Fitting a minibinder to an N-acetyltransferase

How can a small helical protein cover a surface where leucines and prolines lie among polar and charged side chains? It has to shield the nonpolar groups from water without stranding the polar ones. The target posing this question is an N-acetyltransferase from Microbacteriaceae, possibly a single domain of it, and the binder has 65 residues.

Target sequence: MRPLEHMFESRATTQPARRRGGEDGRMSDATVIPNEQAHHYDLTLDGKVIGHINYRDDGDRRVILHTKVDDDQTGQGYGTKLIVAALDDIRAKGKRAVTLCPMATAYVTKHDGYRDIVDPPHVLDS

Starting binder: SEDESYREAYREMVEFFEEKARRRGDEEAEREVEELKRLLEERAWEEFRRVFARHWRRFKRLLNQ

The predicted pose of the binder on its target:
Amino acid sequence: MRPLEHMFESRATTQPARRRGGEDGRMSDATVIPNEQAHHYDLTLDGKVIGHINYRDDGDRRVILHTKVDDDQTGQGYGTKLIVAALDDIRAKGKRAVTLCPMATAYVTKHDGYRDIVDPPHVLDS
Amino acid sequence: SEDESYREAYREMVEFFEEKARRRGDEEAEREVEELKRLLEERAWEEFRRVFARHWRRFKRLLNQ
Repeated sequence: MRPLEHMFESRATTQPARRRGGEDGRMSDATVIPNEQAHHYDLTLDGKVIGHINYRDDGDRRVILHTKVDDDQTGQGYGTKLIVAALDDIRAKGKRAVTLCPMATAYVTKHDGYRDIVDPPHVLDS
Repeated sequence: SEDESYREAYREMVEFFEEKARRRGDEEAEREVEELKRLLEERAWEEFRRVFARHWRRFKRLLNQ
């Protein structure tokens, strides 16, 4: 199995980890925050939204429509962080997920940890 | 119903699978993608969704390589 190498995550250019207040790297500081009013999951770093997922709810299904990470933040695993956080939240809410964006679809196709909650797109035909 | 956000999402998916099919030389997937592109241009939304769903498993397999 080749996790992550085919999921839009670049192979990060290896830089030695820099000590930051006893924690690793900037990625551990970014937080995914649900924004139900906007139908988003927002990836926030240092008070700024640097990426998001757009979704729509269709009954008990949350449909992931688009995933965006700001161009200057790509290649750091943030797309995966967004998608995992969204899928975790969908599960926690007792909903099912449908993926209609390339990054989310590629992720759930290569990883089976969310198979229990992911429905194929044809369930939306009703 | 003509939800534009759904239409944009499906178009992005079709373009994504088009790239994968071409890279793999998967002629059947390429034909299926061309059918989907035509249905999007014709705005034949209901038929588009049925055709997309019909080919979904093949498209997902393009991602496992």

All structures and binding outcomes here come from prediction rather than measurement. Every change is made in the binder, and each mutant is compared with the parent sequence, meaning the best design up to that point.

Problem 1. What follows from changing M to V at position 13, in the first helix?

Solution. Predicted binding is greatly reduced. M13 lies against target L100, C101, P102 and T105, whereas the mutant cannot be placed reliably. Valine is shorter, branches next to the backbone and suits helices less well, so it probably cannot fill the same space.

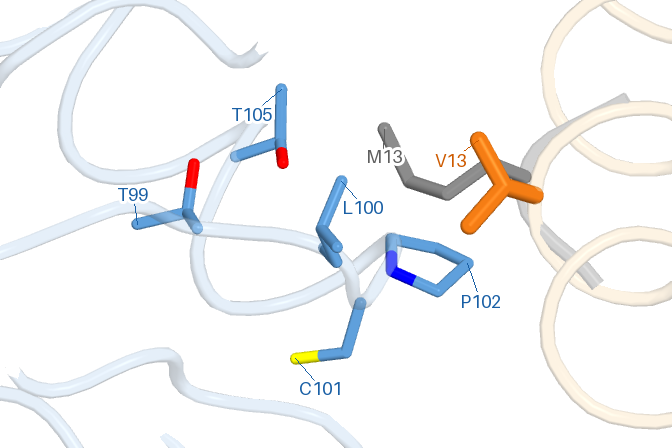
M to V at position 13, overlaid on the parent pose, with the old side chain gray, the new one orange and target T99 to P102 and T105 blue. Dashes in these pictures mark polar contacts in a single prediction; the description keeps to bonds found in a majority of the models.

Problem 2. How does a mutant fare with S to F at position 5, A to V at 9, A to T at 53 and L to N at 63?

Solution. It comes out far behind in the prediction, with no dependable placement. Binder A9 normally fits against target L65 and L100, and binder L63 against target T105, A106 and T109. Crowding the former site or making the latter polar could hurt, but no change is isolated.

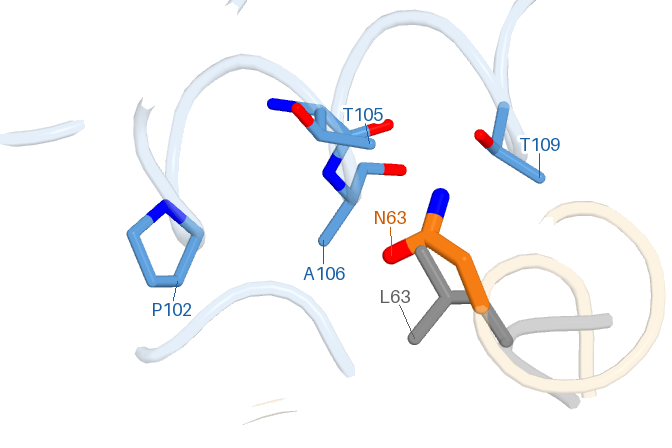
L to N at position 63, overlaid on the parent pose near target T105, A106 and T109.

Problem 3. What about M to Q at position 13, with L to I at 63 and N to R at 64 in the third helix?

Solution. Predicted binding is essentially unchanged, so the parent sequence stays. Q13 loses target C101 and P102 but hydrogen-bonds to T105. Binder I63 adds target K110, and binder R64 leans on target T109. Gains and losses may cancel.

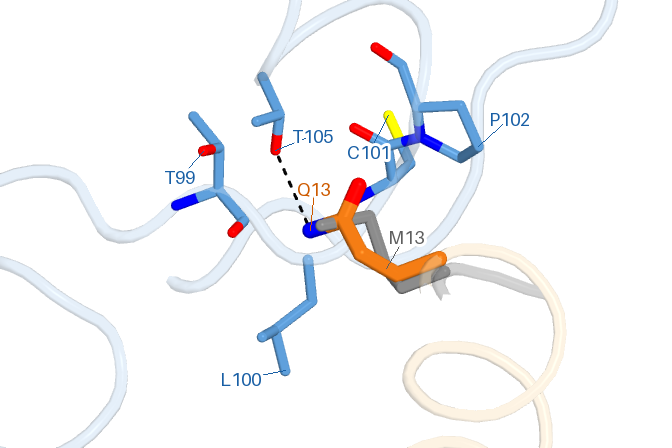
M to Q at position 13 beside target L100, C101, P102 and T105.

Problem 4. Does S to A at position 5, early in the first helix, make a difference?

Solution. The mutant is predicted to bind better and becomes the parent sequence. Both side chains only graze target R56 and L65, so contacts do not explain the gain. Alanine's greater preference for helices may.

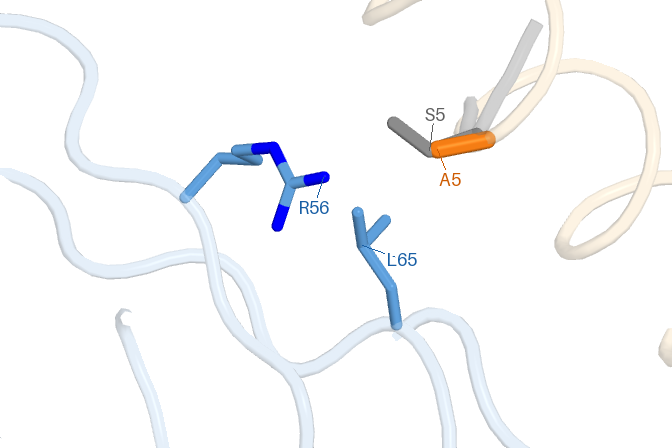
S to A at position 5 near target R56 and L65.

Problem 5. What comes of E to R at position 2, M to Q at 13 and R to E at 23?

Solution. The modelled interaction gets much weaker. Binder R2 brings positive charge close to target R56, and Q13 retains only target T105 from methionine's partners. E23, like the arginine before it, makes no lasting contact. Repulsion and lost packing are both plausible causes.

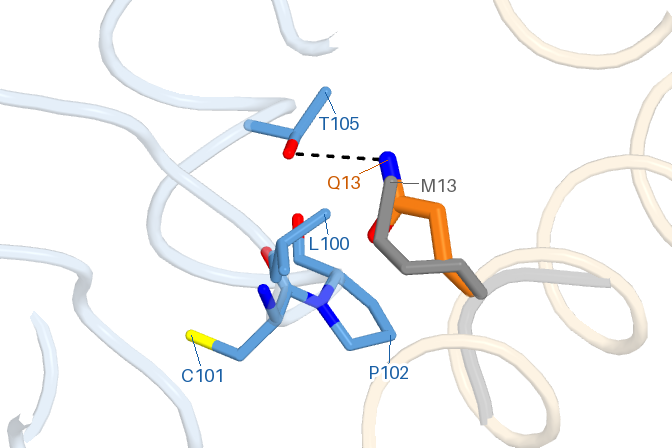
M to Q at position 13 with target L100, C101, P102 and T105.

Problem 6. What does E to R at position 2 do alone?

Solution. This mutant is inferior by the score. The arginine forms a salt bridge with target D58, but the glutamate's contact with target R56 is gone. The new ion pair apparently does not repay that loss.

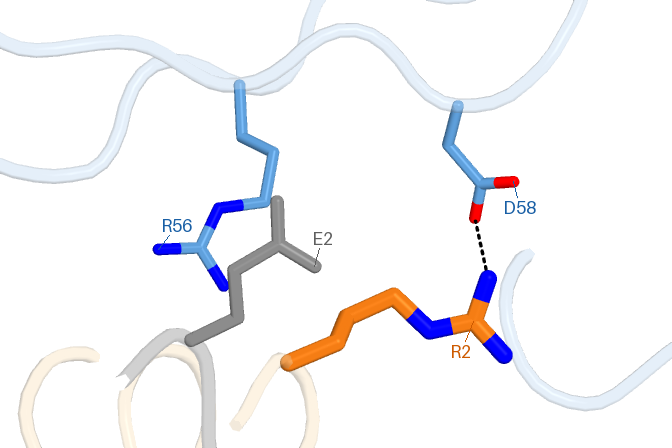
E to R at position 2 near target R56 and D58.

Problem 7. And what does M to Q at position 13 do alone?

Solution. Predicted binding is reduced. Glutamine hydrogen-bonds to target T105 but gives up L100, C101 and P102, suggesting that nonpolar coverage matters more here. The accompanying changes in Problem 3 may have masked this cost.

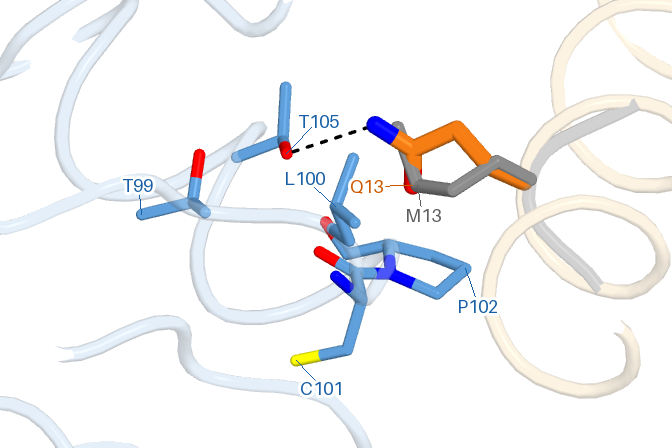
M to Q at position 13 by target L100, C101, P102 and T105, with the parent overlaid on the mutant's pose.

Problem 8. What is the effect of M to F at position 13, F to L at 52, W to V at 56 and L to K at 63?

Solution. The mutant is predicted to bind far worse, and no trustworthy complex emerges. In the parent sequence, F52 and W56 cover target P121, and aromatic rings generally pack well against proline. Shrinking them may contribute, as may a rigid ring at 13 or a charge at 63.

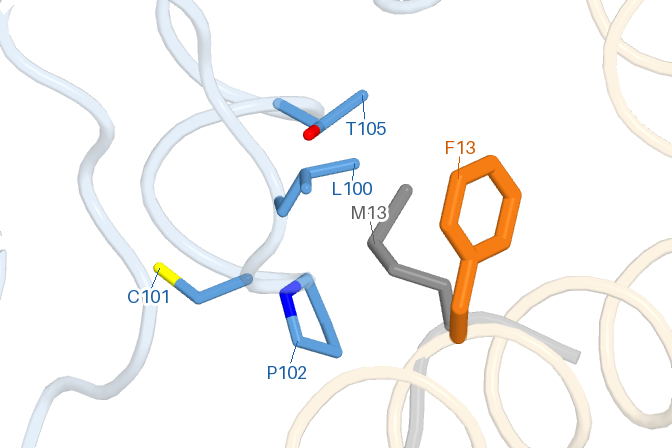
M to F at position 13, overlaid on the parent pose beside target L100, C101, P102 and T105.

Problem 9. Does shortening the acid, E to D at position 2, matter?

Solution. The two are about level in the prediction, and glutamate stays. Aspartate keeps the contact with target R56 and adds a salt bridge to it, while the binder shifts. Either acid seems acceptable.

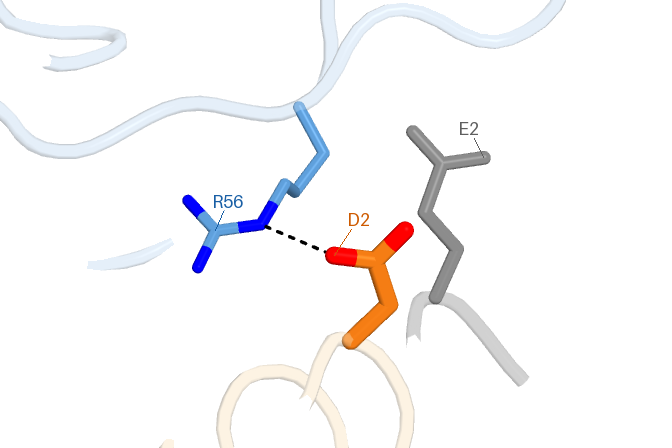
E to D at position 2 beside target R56.

Problem 10. What results from K to L at position 20, R to E at 23, R to E at 57 and R to D at 61?

Solution. The modelled interaction gets stronger, and all four changes are carried forward. None of the old side chains holds a steady contact, and among the new ones only E23 does, with target P3. Elsewhere, binder F16 gains target M7, and binder R49 pairs with target D125. Better coverage of the target's N-terminal segment or the more negative overall charge could be responsible.

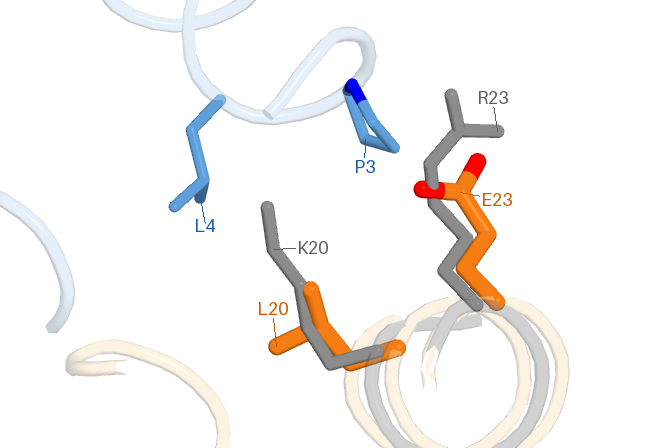
R to E at position 23 and K to L at 20, near target P3 and L4.

Problem 11. How do Y to V at position 10, F to Y at 16 and L to A at 20 perform together?

Solution. Predicted binding is sharply reduced. V10 still touches target L100, while Y16 keeps target L4 and P102 but loses M7. Binder Y6, E12 and L63 each shed a partner too. Smaller side chains and a hydroxyl in nonpolar surroundings may loosen the whole fit.

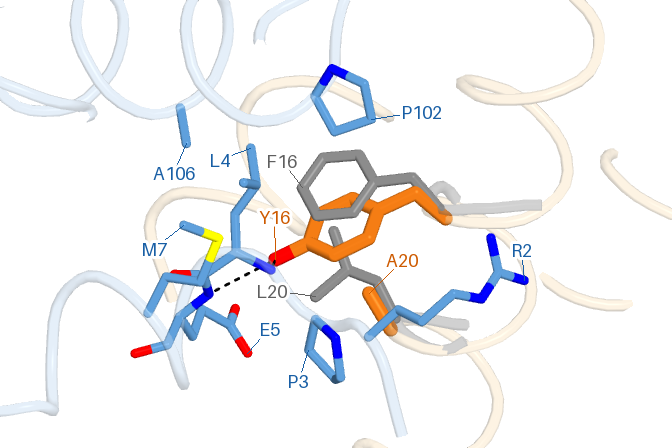
F to Y at position 16 and L to A at 20, with target P3, L4, M7 and P102.

Problem 12. What happens with Y to G at position 6, E to Q at 12, M to F at 13 and A to P at 53?

Solution. The mutant is far inferior by the score and has no reliable bound arrangement. Glycine removes the ring that spans target R56, V63, L65 and L100, and proline replaces the alanine against target H122. Both also tend to disrupt helices, so the result cannot be pinned on Q12 or F13.

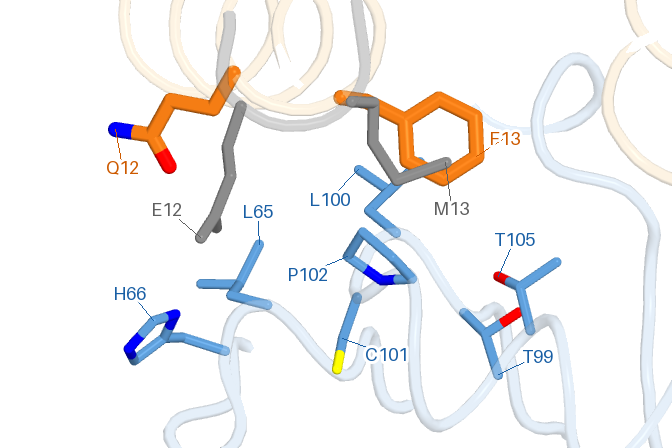
M to F at position 13 and E to Q at 12, overlaid on the parent pose near target H66, L100, P102 and T105.

Problem 13. Where do E to M at position 2, K to A at 60 and L to K at 63 leave the design?

Solution. It falls far behind in the prediction. Binder L63 meets target L4, T105, A106 and T109, with a backbone hydrogen bond to K110, but lysine keeps only T109. Binder M2 and A60 make no sustained contact. Charge at a largely nonpolar site is a likely cause, though losing the acid at 2 may add to it.

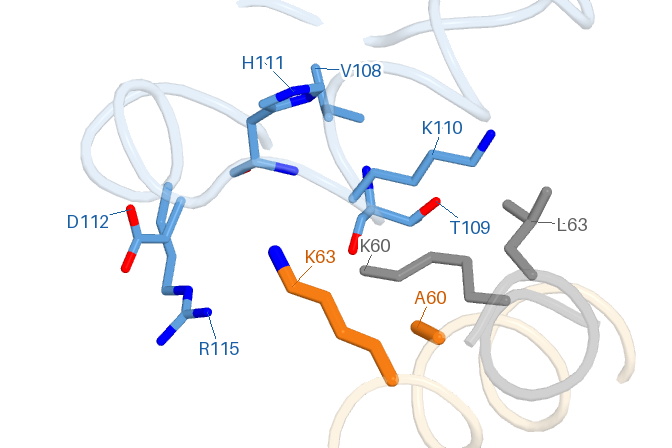
L to K at position 63 and K to A at 60 near target T109 and K110, with the parent overlaid on the mutant's pose.

Problem 14. What does a charge reversal, R to E at position 11, do?

Solution. Predicted binding is about the same, and the change is not kept. Neither side chain engages the target, which probably explains the indifference.

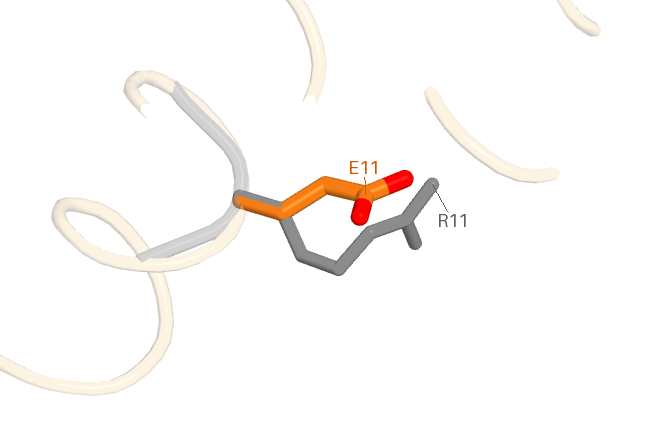
R to E at position 11, with no target residue near enough to draw.

Problem 15. How does the design respond to A to D at position 5, K to V at 60 and L to I at 63?

Solution. It comes out ahead in the prediction, giving a new parent sequence. D5 makes a salt bridge with target R56, which alanine only brushes, and V60 settles against target T109. I63 keeps leucine's packing partners and trades the backbone hydrogen bond to target K110 for packing. Binder L20 also gains target L4. Any of these could contribute.

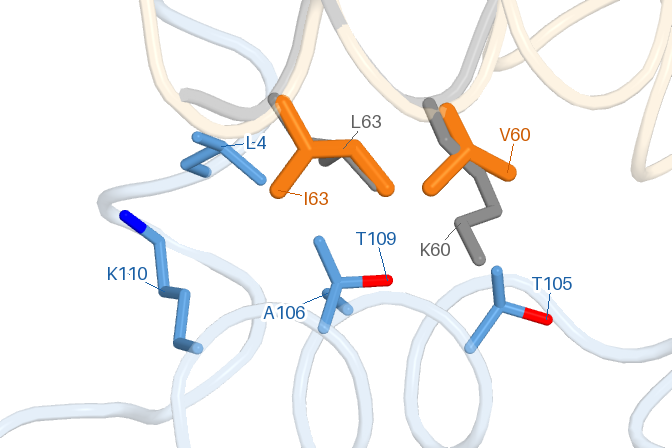
L to I at position 63 and K to V at 60, with target L4, T105, A106, T109 and K110.

Problem 16. What if the changes are L to K at position 20, E to R at 23, D to R at 61 and I to L at 63?

Solution. Restoring these starting residues makes the modelled interaction weaker. Position 20 lets go of target P3 and L4, position 23 loses a salt bridge with target R2, and L63 keeps only target T105 and T109. Position 61 stays out of contact. Binder F16 also loses target L4 and M7, supporting the idea that the target's N-terminal segment matters.

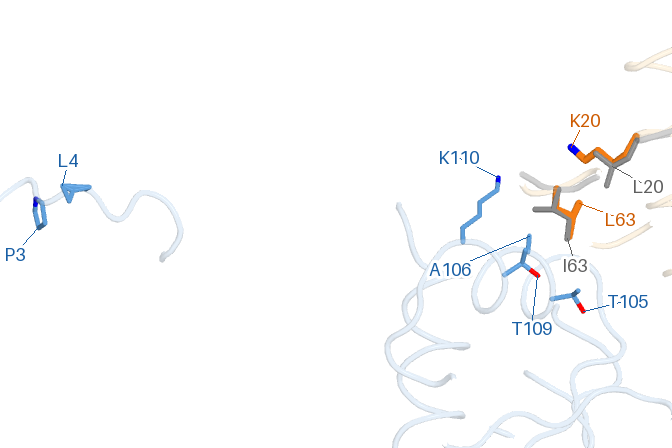
I to L at position 63 and L to K at 20, with target P3, L4, T105 and T109.

Problem 17. What is the outcome of E to K at position 12, M to E at 13 and L to R at 20?

Solution. The mutant is predicted to bind much worse. K12 preserves the contacts with target H66 and P102, and E13 touches the same residues as methionine, but R20 loses target P3 and L4. Burying glutamate's charge probably carries a cost even with its neighbours unchanged, although the changes cannot be separated.

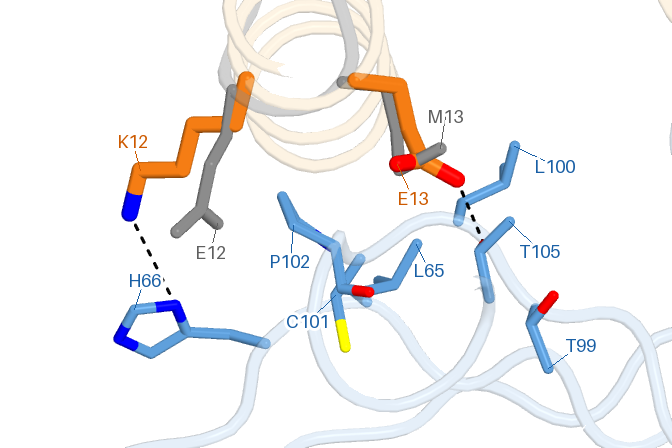
M to E at position 13 and E to K at 12, with target H66, L100, C101, P102 and T105.

Problem 18. How does a mutant with E to L at position 2, E to A at 12, F to I at 16 and E to D at 19 compare?

Solution. Predicted binding is reduced. L2 leaves target R56, and A12 cannot hydrogen-bond to target H66. I16 holds target M7 and P102 but not P3 or L4, and binder D19 also loses target P3. Several modest losses may add up.

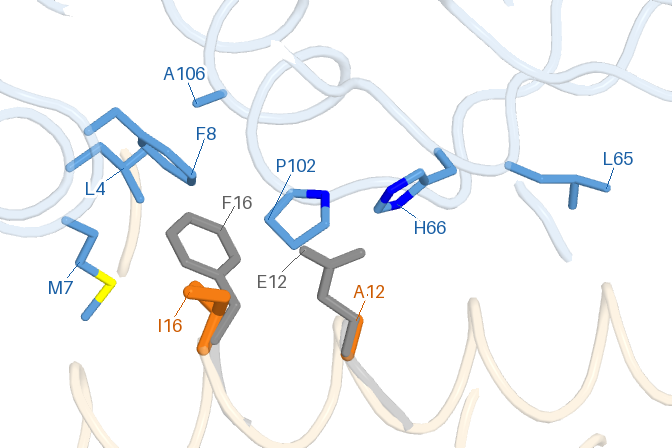
F to I at position 16 and E to A at 12, with target L4, M7, H66 and P102.

The best design is the mutant of Problem 15, confidently modelled and predicted to bind far better than the start. It carries S to D at position 5, K to L at 20, R to E at 23 and 57, K to V at 60, R to D at 61 and L to I at 63.

Final binder: SEDEDYREAYREMVEFFEELARERGDEEAEREVEELKRLLEERAWEEFRRVFARHWERFVDLINQ

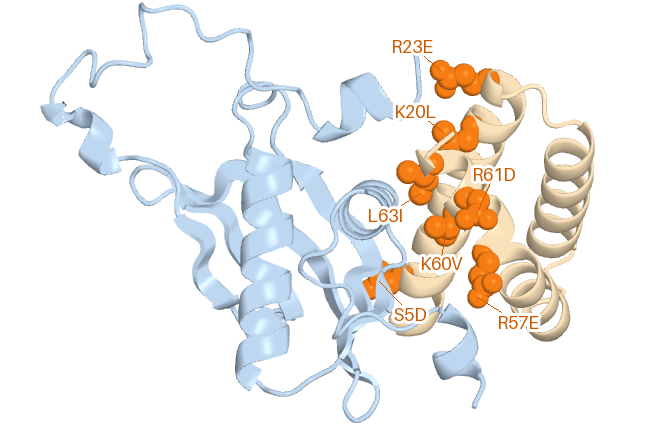
The final complex, with the target pale blue, the binder pale orange and side chains that differ from the start as orange spheres.

The predictions favor a nonpolar core contributed by two helices. The clearest preference is for methionine at binder position 13, against target L100, C101, P102 and T105. Combined changes suggest keeping aromatic Y6, Y10, F52 and W56 around it, F16 and L20 over target P3 and L4, and aliphatic side chains at 60 and 63 against the helix bearing target T109.

At the rim, the favored design places acids at binder positions 2 and 5 near target R56, at 12 near target H66 and at 23 near target R2, while binder R49 meets target D125. The predictions disfavor valine or glutamine at 13 and arginine at 2. Less certainly, because such changes come in groups, they also argue against charge at 13, 20 or 63, smaller replacements for the aromatic rings, and glycine or proline within the contacting helices.